Mutating a nanobody against D,D-heptose 1,7-bisphosphate phosphatase

A phenylalanine, one of an adjacent pair on a strand, marks this site on D,D-heptose 1,7-bisphosphate phosphatase from Pseudomonadota. Helices and loops surround it. Nothing here was measured: the structures and the effects on binding all came from computational prediction.

Target: MPDWMATHMKLLILDRDGVINEDSPDYIKSPDEWIPIAGSLEAMGELSRAGWSLVVATNQSGVARGYYDVQMLNRIHTRMYKAANEAGGHIDAVFFCPHGPEDGCDCRKPLPGMIIDIARRYHMQPTDCIMVGDSLRDLQAIAAAGGHPLLVRTGNGESTEAAGNLPAGTLVFDNLAAVARHLLTHEPMRSAPTAE

Starting nanobody: QVQLQESGGGSVQAGGSLKLSCAASGRDSKGLAMGWFRQAPGQDREFVATIYFNGSTSYADSVKGRFTISRDNAKNTGYLQMNSLKPEDTAVYYCAAGGRYESLPFDNADYWGQGTQVTVSS

The predicted pose of the binder on its target:
């Protein structure tokens, strides 16, 4: 593979709750509690078919709080992965932060640690990364890495928009399907075509 | 880049035990989540177990209670102790590694070993 292809990757970072699936004030503690938002899985399918890599970055303080363990979290993520595949989408990786607010980690949003780790894995500059979230912490995490925040109005997103103080340059969409339509008609800089 | 070296595969009779090792080396190899997957002929690769740097673990239902994943952070090495082996456990076992807190039950981990054969005869 030519080196230049490794530097021009279409990558979209997604929050999980409120973007892909319905959020819950009682946490999502089993696969049965994980419920996709109407249209989100189909949007992921459209993005994957168009060559986008999809990576999830999610705060999961329920682990630190003892509401579920990593075993159960991985079962939930297996269900999410399969549901996306059934809609034609492919989740390339799921990054999570298992910590609570007082644990002093570097990965819990609004800190950019997961974004930086993802950028490193995909050999991208953090400033080229794009993240979709429904809460201010999501937008702050990607902005702190120098990337591009996209807000959806699903989940907590209407409240997030109404509260204001969004990072500069935040684009706002009704849902993940609207994000997909935008990206598919306004593609970022592409890799040069292969010489064949 | 991270390199993974597996060892410890082999043949054993049903009811027996084996211990697999996976040594991680290279730039940014410390702190990674480490896991094991397996693939029998004609089947998809399946998740076996994951261990995170903080010691948290996850197991496939088919191996829980029989297999134990562990790690030695000083040696940057993960281990899979496989007890009460069954013929159905026969497969090539792959070590895998990903980000510090990454779900590894997916067949898309960032780094993979070459695989080691485990054969359990009845």
């Amino acid at each position: 593979m030519p080196d230049w292809m490794a530097t021009h990757m279409k990558l979209l970072i997604l929050d999980r709750d409120g973007v892909i699936n319905e959020d819950s004030p009682d946490y999502i503690k089993s696969p049965d509690e994980w419920i996709p938002i109407a249209g989100s899985l189909e949007a992921m399918g459209e993005l994957s078919r168009a060559g986008w890599s999809l990576v999830v970055a999610t705060n999961q303080s329920g682990v630190a709080r003892g509401y579920y363990d990593v075993q159960m979290l991985n079962r939930i993520h297996t269900r999410m992965y399969k549901a996306a595949n059934e809609a034609g989408g492919h989740i390339d990786a799921v990054f999570f932060c298992p910590h609570g607010p007082e644990d002093g980690c570097d990965c819990r949003k609004p800190l950019p640690g997961m974004i930086i780790d993802i950028a490193r894995r995909y050999h991208m500059q953090p400033t080229d990364c794009i993240m979709v979230g429904d809460s201010l912490r999501d937008l702050q995490a990607i902005a702190a890495a120098g990337g591009h925040p996209l807000l959806v109005r699903t989940g907590n997103g209407e409240s997030t928009e109404a509260a204001g103080n969004l990072p500069a340059g935040t684009l706002v969409f009704d849902n993940l399907a609207a994000v997909a339509r935008h990206l598919l008609t306004h593609e970022p800089m592409r890799s040069a075509p292969t010489a064949e | 880049q991270v390199q993974l070296q597996e060892s410890g595969g082999g043949s054993v009779q049903a009811g027996g035990s084996l211990k697999l090792s996976c040594a991680a080396s290279g730039r940014d190899s410390k702190g990674l989540a480490m896991g094991w997957f397996r693939q029998a002929p004609g089947q998809d690769r399946e998740f076996v177990a994951t261990i995170y740097f903080n010691g948290s673990t996850s197991y496939a239902d088919s191996v829980k209670g029989r297999f134990t994943i562990s790690r030695d952070n000083a040696k940057n090495t993960g281990y899979l102790q496989m007890n009460s082996l069954k013929p159905e456990d026969t497969a090539v076992y792959y070590c895998a590694a990903g980000g510090r807190y990454e779900s590894l039950p997916f067949d898309n981990a960032d780094y993979w070993g070459q695989g080691t054969q485990v054969t359990v005869s009845s």

Numbering is sequential along each chain, with no antibody scheme. Mutations are always in the nanobody, and each mutant was compared with the reference, the best design up to that point.

The first mutant combined E to L at position 102, S to I at 103 and D to A at 110, all in CDR3. Both acids had formed salt bridges with target R121, while the serine had hydrogen-bonded to target N74 and H77. Predicted affinity decreased sharply, and no reliable pose emerged. Losing so many polar contacts together may have been too much.

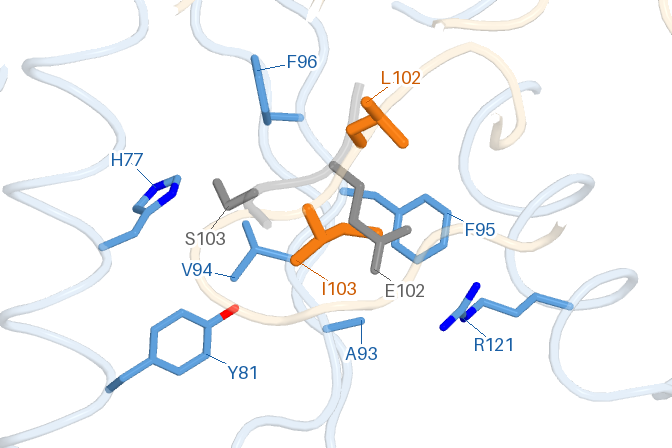
S to I at 103 and E to L at 102 near target H77, F95 and R121, with old side chains gray, new ones orange and target residues blue. Throughout, dashed lines are the polar contacts of just the one model drawn; the discussion ignores those that don't recur across predictions.

Next came S to I at position 56 and S to N at 58, both in CDR2, with Y to V at 101. The serines had touched target V70, and the tyrosine had lain against target F96, P98 and H99. This mutant was predicted to bind more weakly. I56 shifted to target V63 and A64, and N58 lost the hydrogen bond to N74. V101 touched only F96, without the tyrosine's backbone bond, suggesting that valine was too small to span this surface.

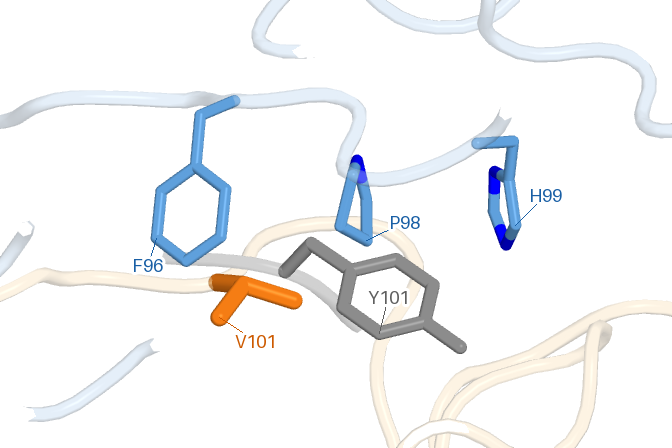
Y to V at 101 beside target F96, P98 and H99.

G to S at position 99, where glycine had grazed target F95, was paired with S to I at 103, whose backbone had bonded to target V94. The pair was predicted to be strongly deleterious. S99 hydrogen-bonded to target D117, and I103 packed against L73, H77, V94 and F96. However, the nanobody's R100 lost its salt bridge to D117, and its Y101 left F96 and P98. The added bulk may have displaced the loop.

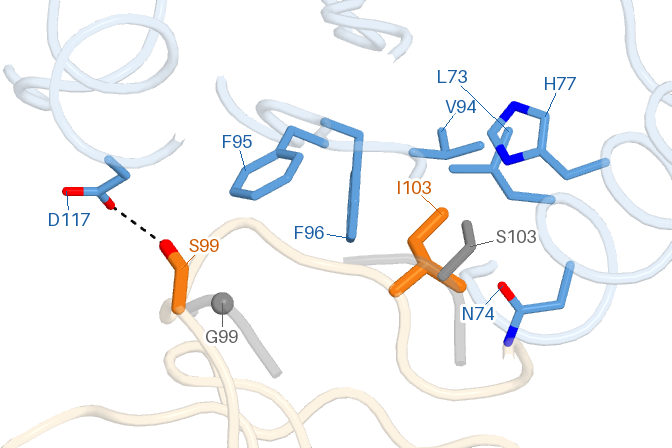
S to I at 103 and G to S at 99 with target H77, V94, F95 and D117.

Another mutant carried Y to T at position 52, E to T at 102 and D to N at 110. The tyrosine had rested on target V70 and F96, and the acids on R121. A large reduction in affinity was expected, and the complex could not be modelled with confidence. The missing ring and the missing charges were both plausible causes.

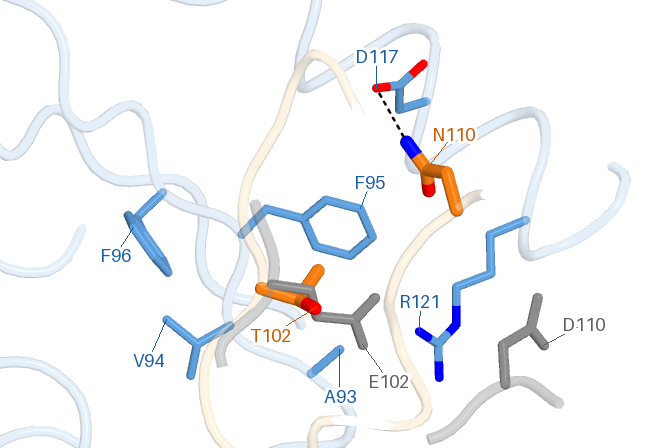
E to T at 102 and D to N at 110 near target F95 and R121.

Y to W at position 101 was then tried with E to L at 102. The tyrosine had covered target F96, P98 and H99, and the glutamate had touched F95 and R121. Predicted affinity increased, making this the reference. W101 kept the tyrosine's contacts, backbone bond included, while L102 stayed on F95 without a salt bridge. A broader ring and a nonpolar neighbour probably suited the two phenylalanines.

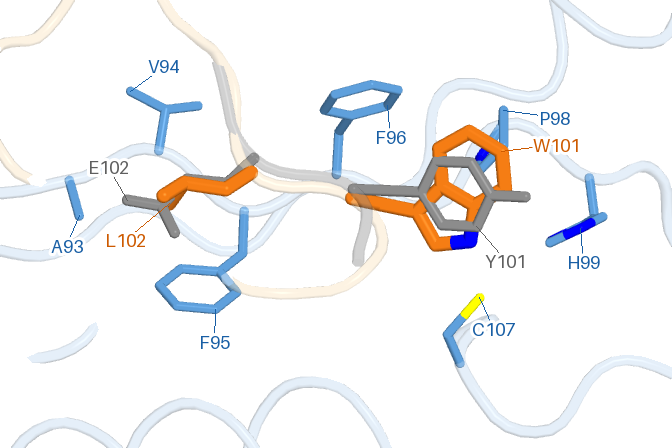
Y to W at 101 and E to L at 102 against target F95, F96, P98 and H99.

The following mutant had R to K at position 100, S to Y at 103 and L to N at 104. The arginine had bridged target D106 and D117, the serine had bonded to N74, H77 and V94, and the leucine had no lasting contact. These mutations were predicted to destabilize the complex greatly. Y103 reached target T78, N104 made only glancing contacts, and K100 merely brushed D106. Lysine perhaps could not replace arginine's broad, forked tip between two acids.

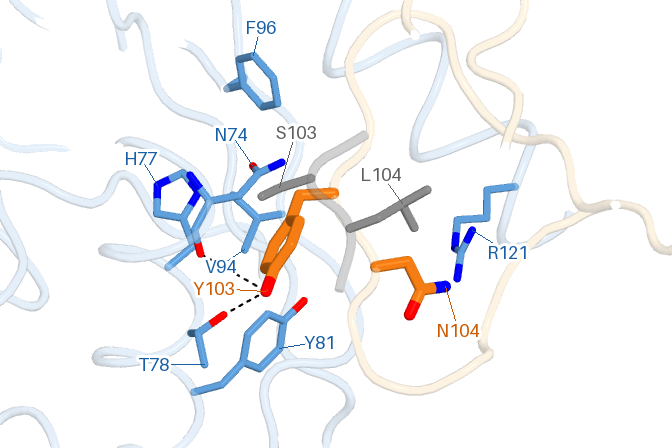
S to Y at 103 and L to N at 104 near target N74, H77, T78 and Y81.

S to A at position 58 was combined with G to S at 99. The serine had hydrogen-bonded to target N74, and the glycine had no consistent partner. The mutant was predicted to bind more tightly and became the reference. A58 packed against target V70 and Q71, and S99 against F95, while S103 lost its bond to H77. Close packing apparently outweighed those hydrogen bonds. The result also cast suspicion on I103 in the earlier pairing with S99.

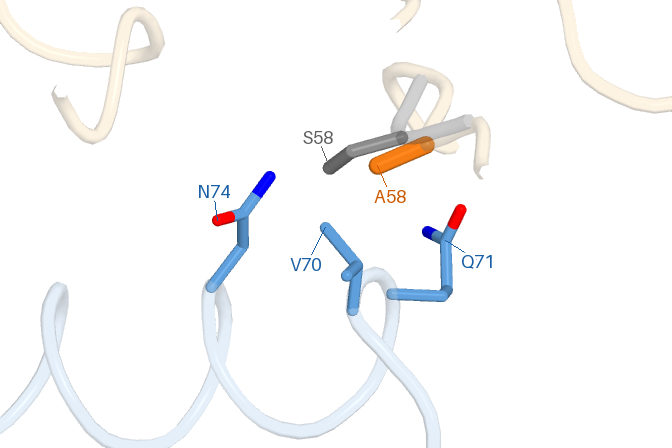
S to A at 58 beside target V70, Q71 and N74.

Y to N at position 52 and R to V at 100 replaced a ring touching target V70 and F96 and a charge bridging target D106 and D117. Predicted affinity fell steeply, with no dependable pose. Valine cannot pair with acids and asparagine offers little nonpolar surface, so either could have been responsible.

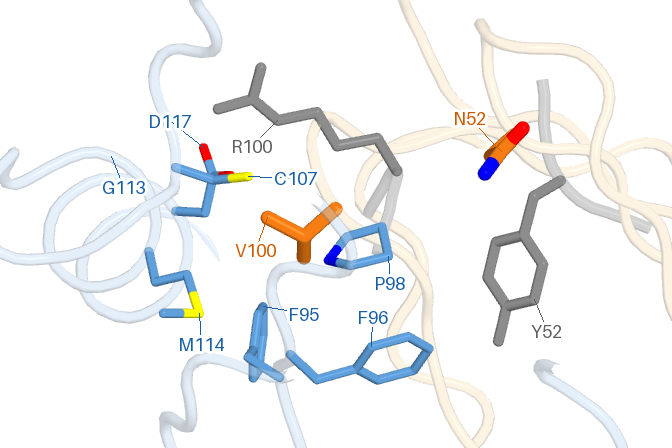
R to V at 100 and Y to N at 52 near target F96, P98 and D117.

Then came S to V at position 56, S to Y at 103 and F to Y at 106. S56 had skimmed target V70, S103 had sat against V94 and F96, and the phenylalanine had packed against H77, T78 and Y81. The combination was predicted to be highly deleterious, and its placement was uncertain. Crowding at 103 would fit the earlier large substitutions there, though the hydroxyl at 106 may also have mattered.

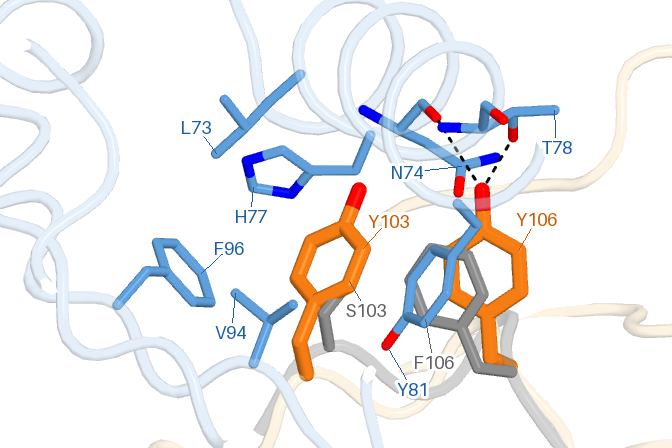
S to Y at 103 and F to Y at 106 with target H77, T78, Y81 and V94.

S to L at position 56 came with P to V at 105 and D to G at 107. The serine had only grazed target V70, the proline had touched N74, and the aspartate had no regular contact. These mutations were expected to enhance affinity, and all were carried into the reference. L56 reached target V63, V70 and P98, V105 stayed on N74, and G107 remained free. Y52 lost target V70, and S103 its bond to N74. Leucine plausibly filled a nonpolar patch, although its share of the gain was not isolated.

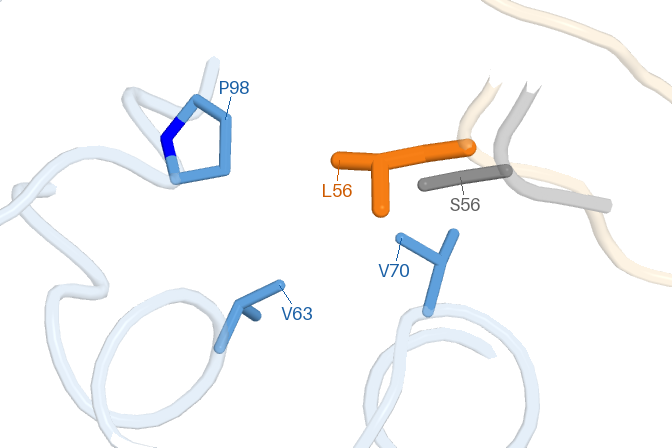
S to L at 56 among target V63, V70 and P98.

The next mutant joined Y to I at position 52, F to Y at 106 and D to E at 110. The old residues had contacted target F96, the H77 to Y81 helix face and R121, respectively. It was predicted to bind far more weakly, without a trustworthy pose. Charge was conserved and 106 stayed aromatic, so shape may have been the problem.

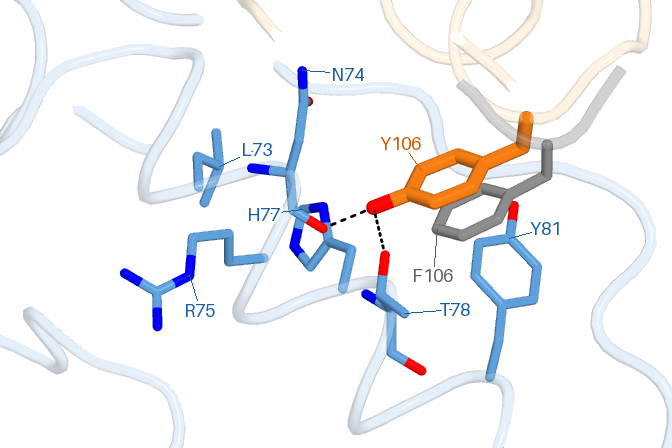
F to Y at 106 beside target H77, T78 and Y81.

Y to G at position 52, W to F at 101 and F to Q at 106 altered the rings on target F96 and on the Y81 helix. The mutations were predicted to destabilize the complex severely, leaving no credible binding mode. The combined loss of aromatic surface was a likely reason.

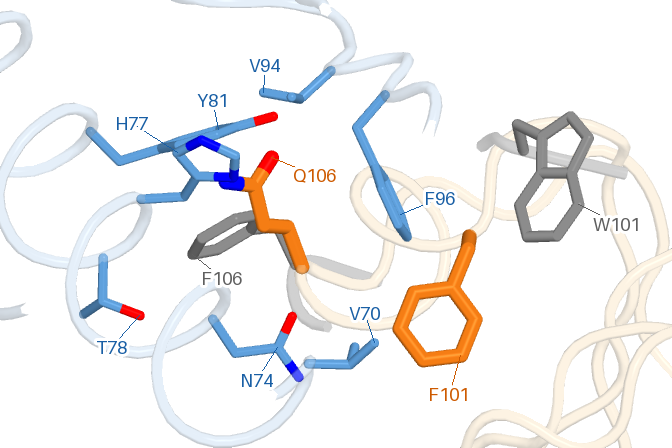
F to Q at 106 and W to F at 101, overlaid on the reference pose near target H77, Y81 and F96.

L to Q at position 102 was tested with F to G at 106. The leucine had touched target F95 and R121, and the phenylalanine H77, T78 and Y81. Predicted affinity decreased markedly. Q102 still touched F95, but G106 scarcely reached Y81, and L56 lost target V63. Leaving the helix face uncovered was probably costly.

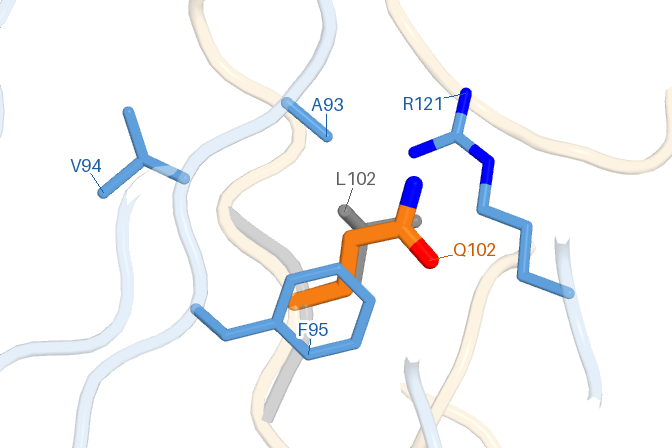
L to Q at 102 near target F95 and R121.

Y to G at position 59 accompanied S to A at 103. The tyrosine's backbone had bonded to target Q71, and the serine's to V94, with further packing on V94 and F96. This pair was expected to reduce affinity greatly, and no convincing pose was found. The contacts did not explain this, since both backbone bonds remained chemically possible.

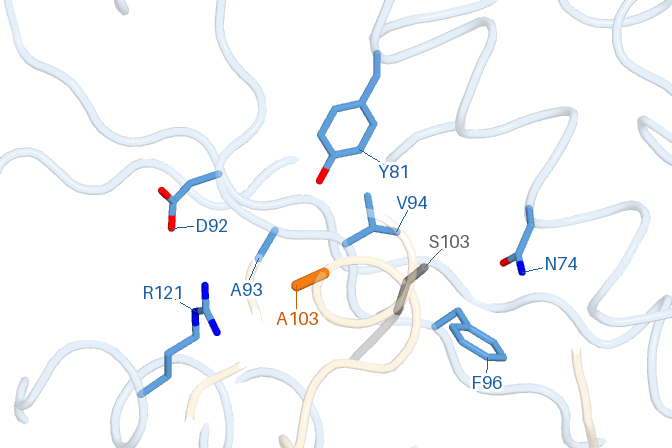
S to A at 103, overlaid on the reference pose near target V94 and F96.

Y to H at position 52, L to T at 102 and F to E at 106 changed the residues packed on target F96, F95 and the Y81 helix, respectively. The mutant was predicted to bind much more weakly and had no settled pose. Polar side chains presumably suited these largely nonpolar contacts poorly.

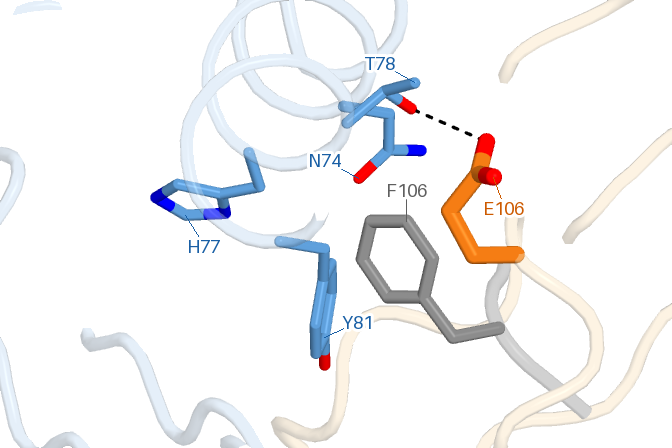
F to E at 106 beside target H77, T78 and Y81.

The best design was therefore the reference carrying L56, A58, S99, W101, L102, V105 and G107. It was predicted to bind far more tightly than the starting nanobody, with a confidently modelled interface.

Final nanobody: QVQLQESGGGSVQAGGSLKLSCAASGRDSKGLAMGWFRQAPGQDREFVATIYFNGLTAYADSVKGRFTISRDNAKNTGYLQMNSLKPEDTAVYYCAAGSRWLSLVFGNADYWGQGTQVTVSS

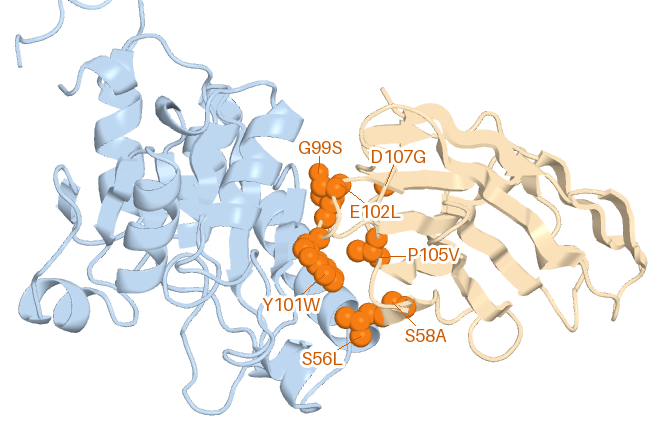
The final complex, with the target pale blue, the nanobody pale orange and mutated side chains as orange spheres.

For this target, the predictions favored a CDR3 whose backbone bonded to target F96 and V94 through positions 101 and 103, with a large aromatic at 101, leucine at 102 and serine at 103. They favored Y52 on target F96, phenylalanine at 106 against H77, T78 and Y81, and nonpolar L56 and A58 around V70. Among the charges, the nanobody's R100 paired with target D106 and D117, its D110 with R121, and its framework D61 with R75.

The predictions argued against bulk at 103, a smaller residue at 101, and replacing Y52, R100, F106 or D110. Every mutation came with others, so these preferences are inferences from combinations.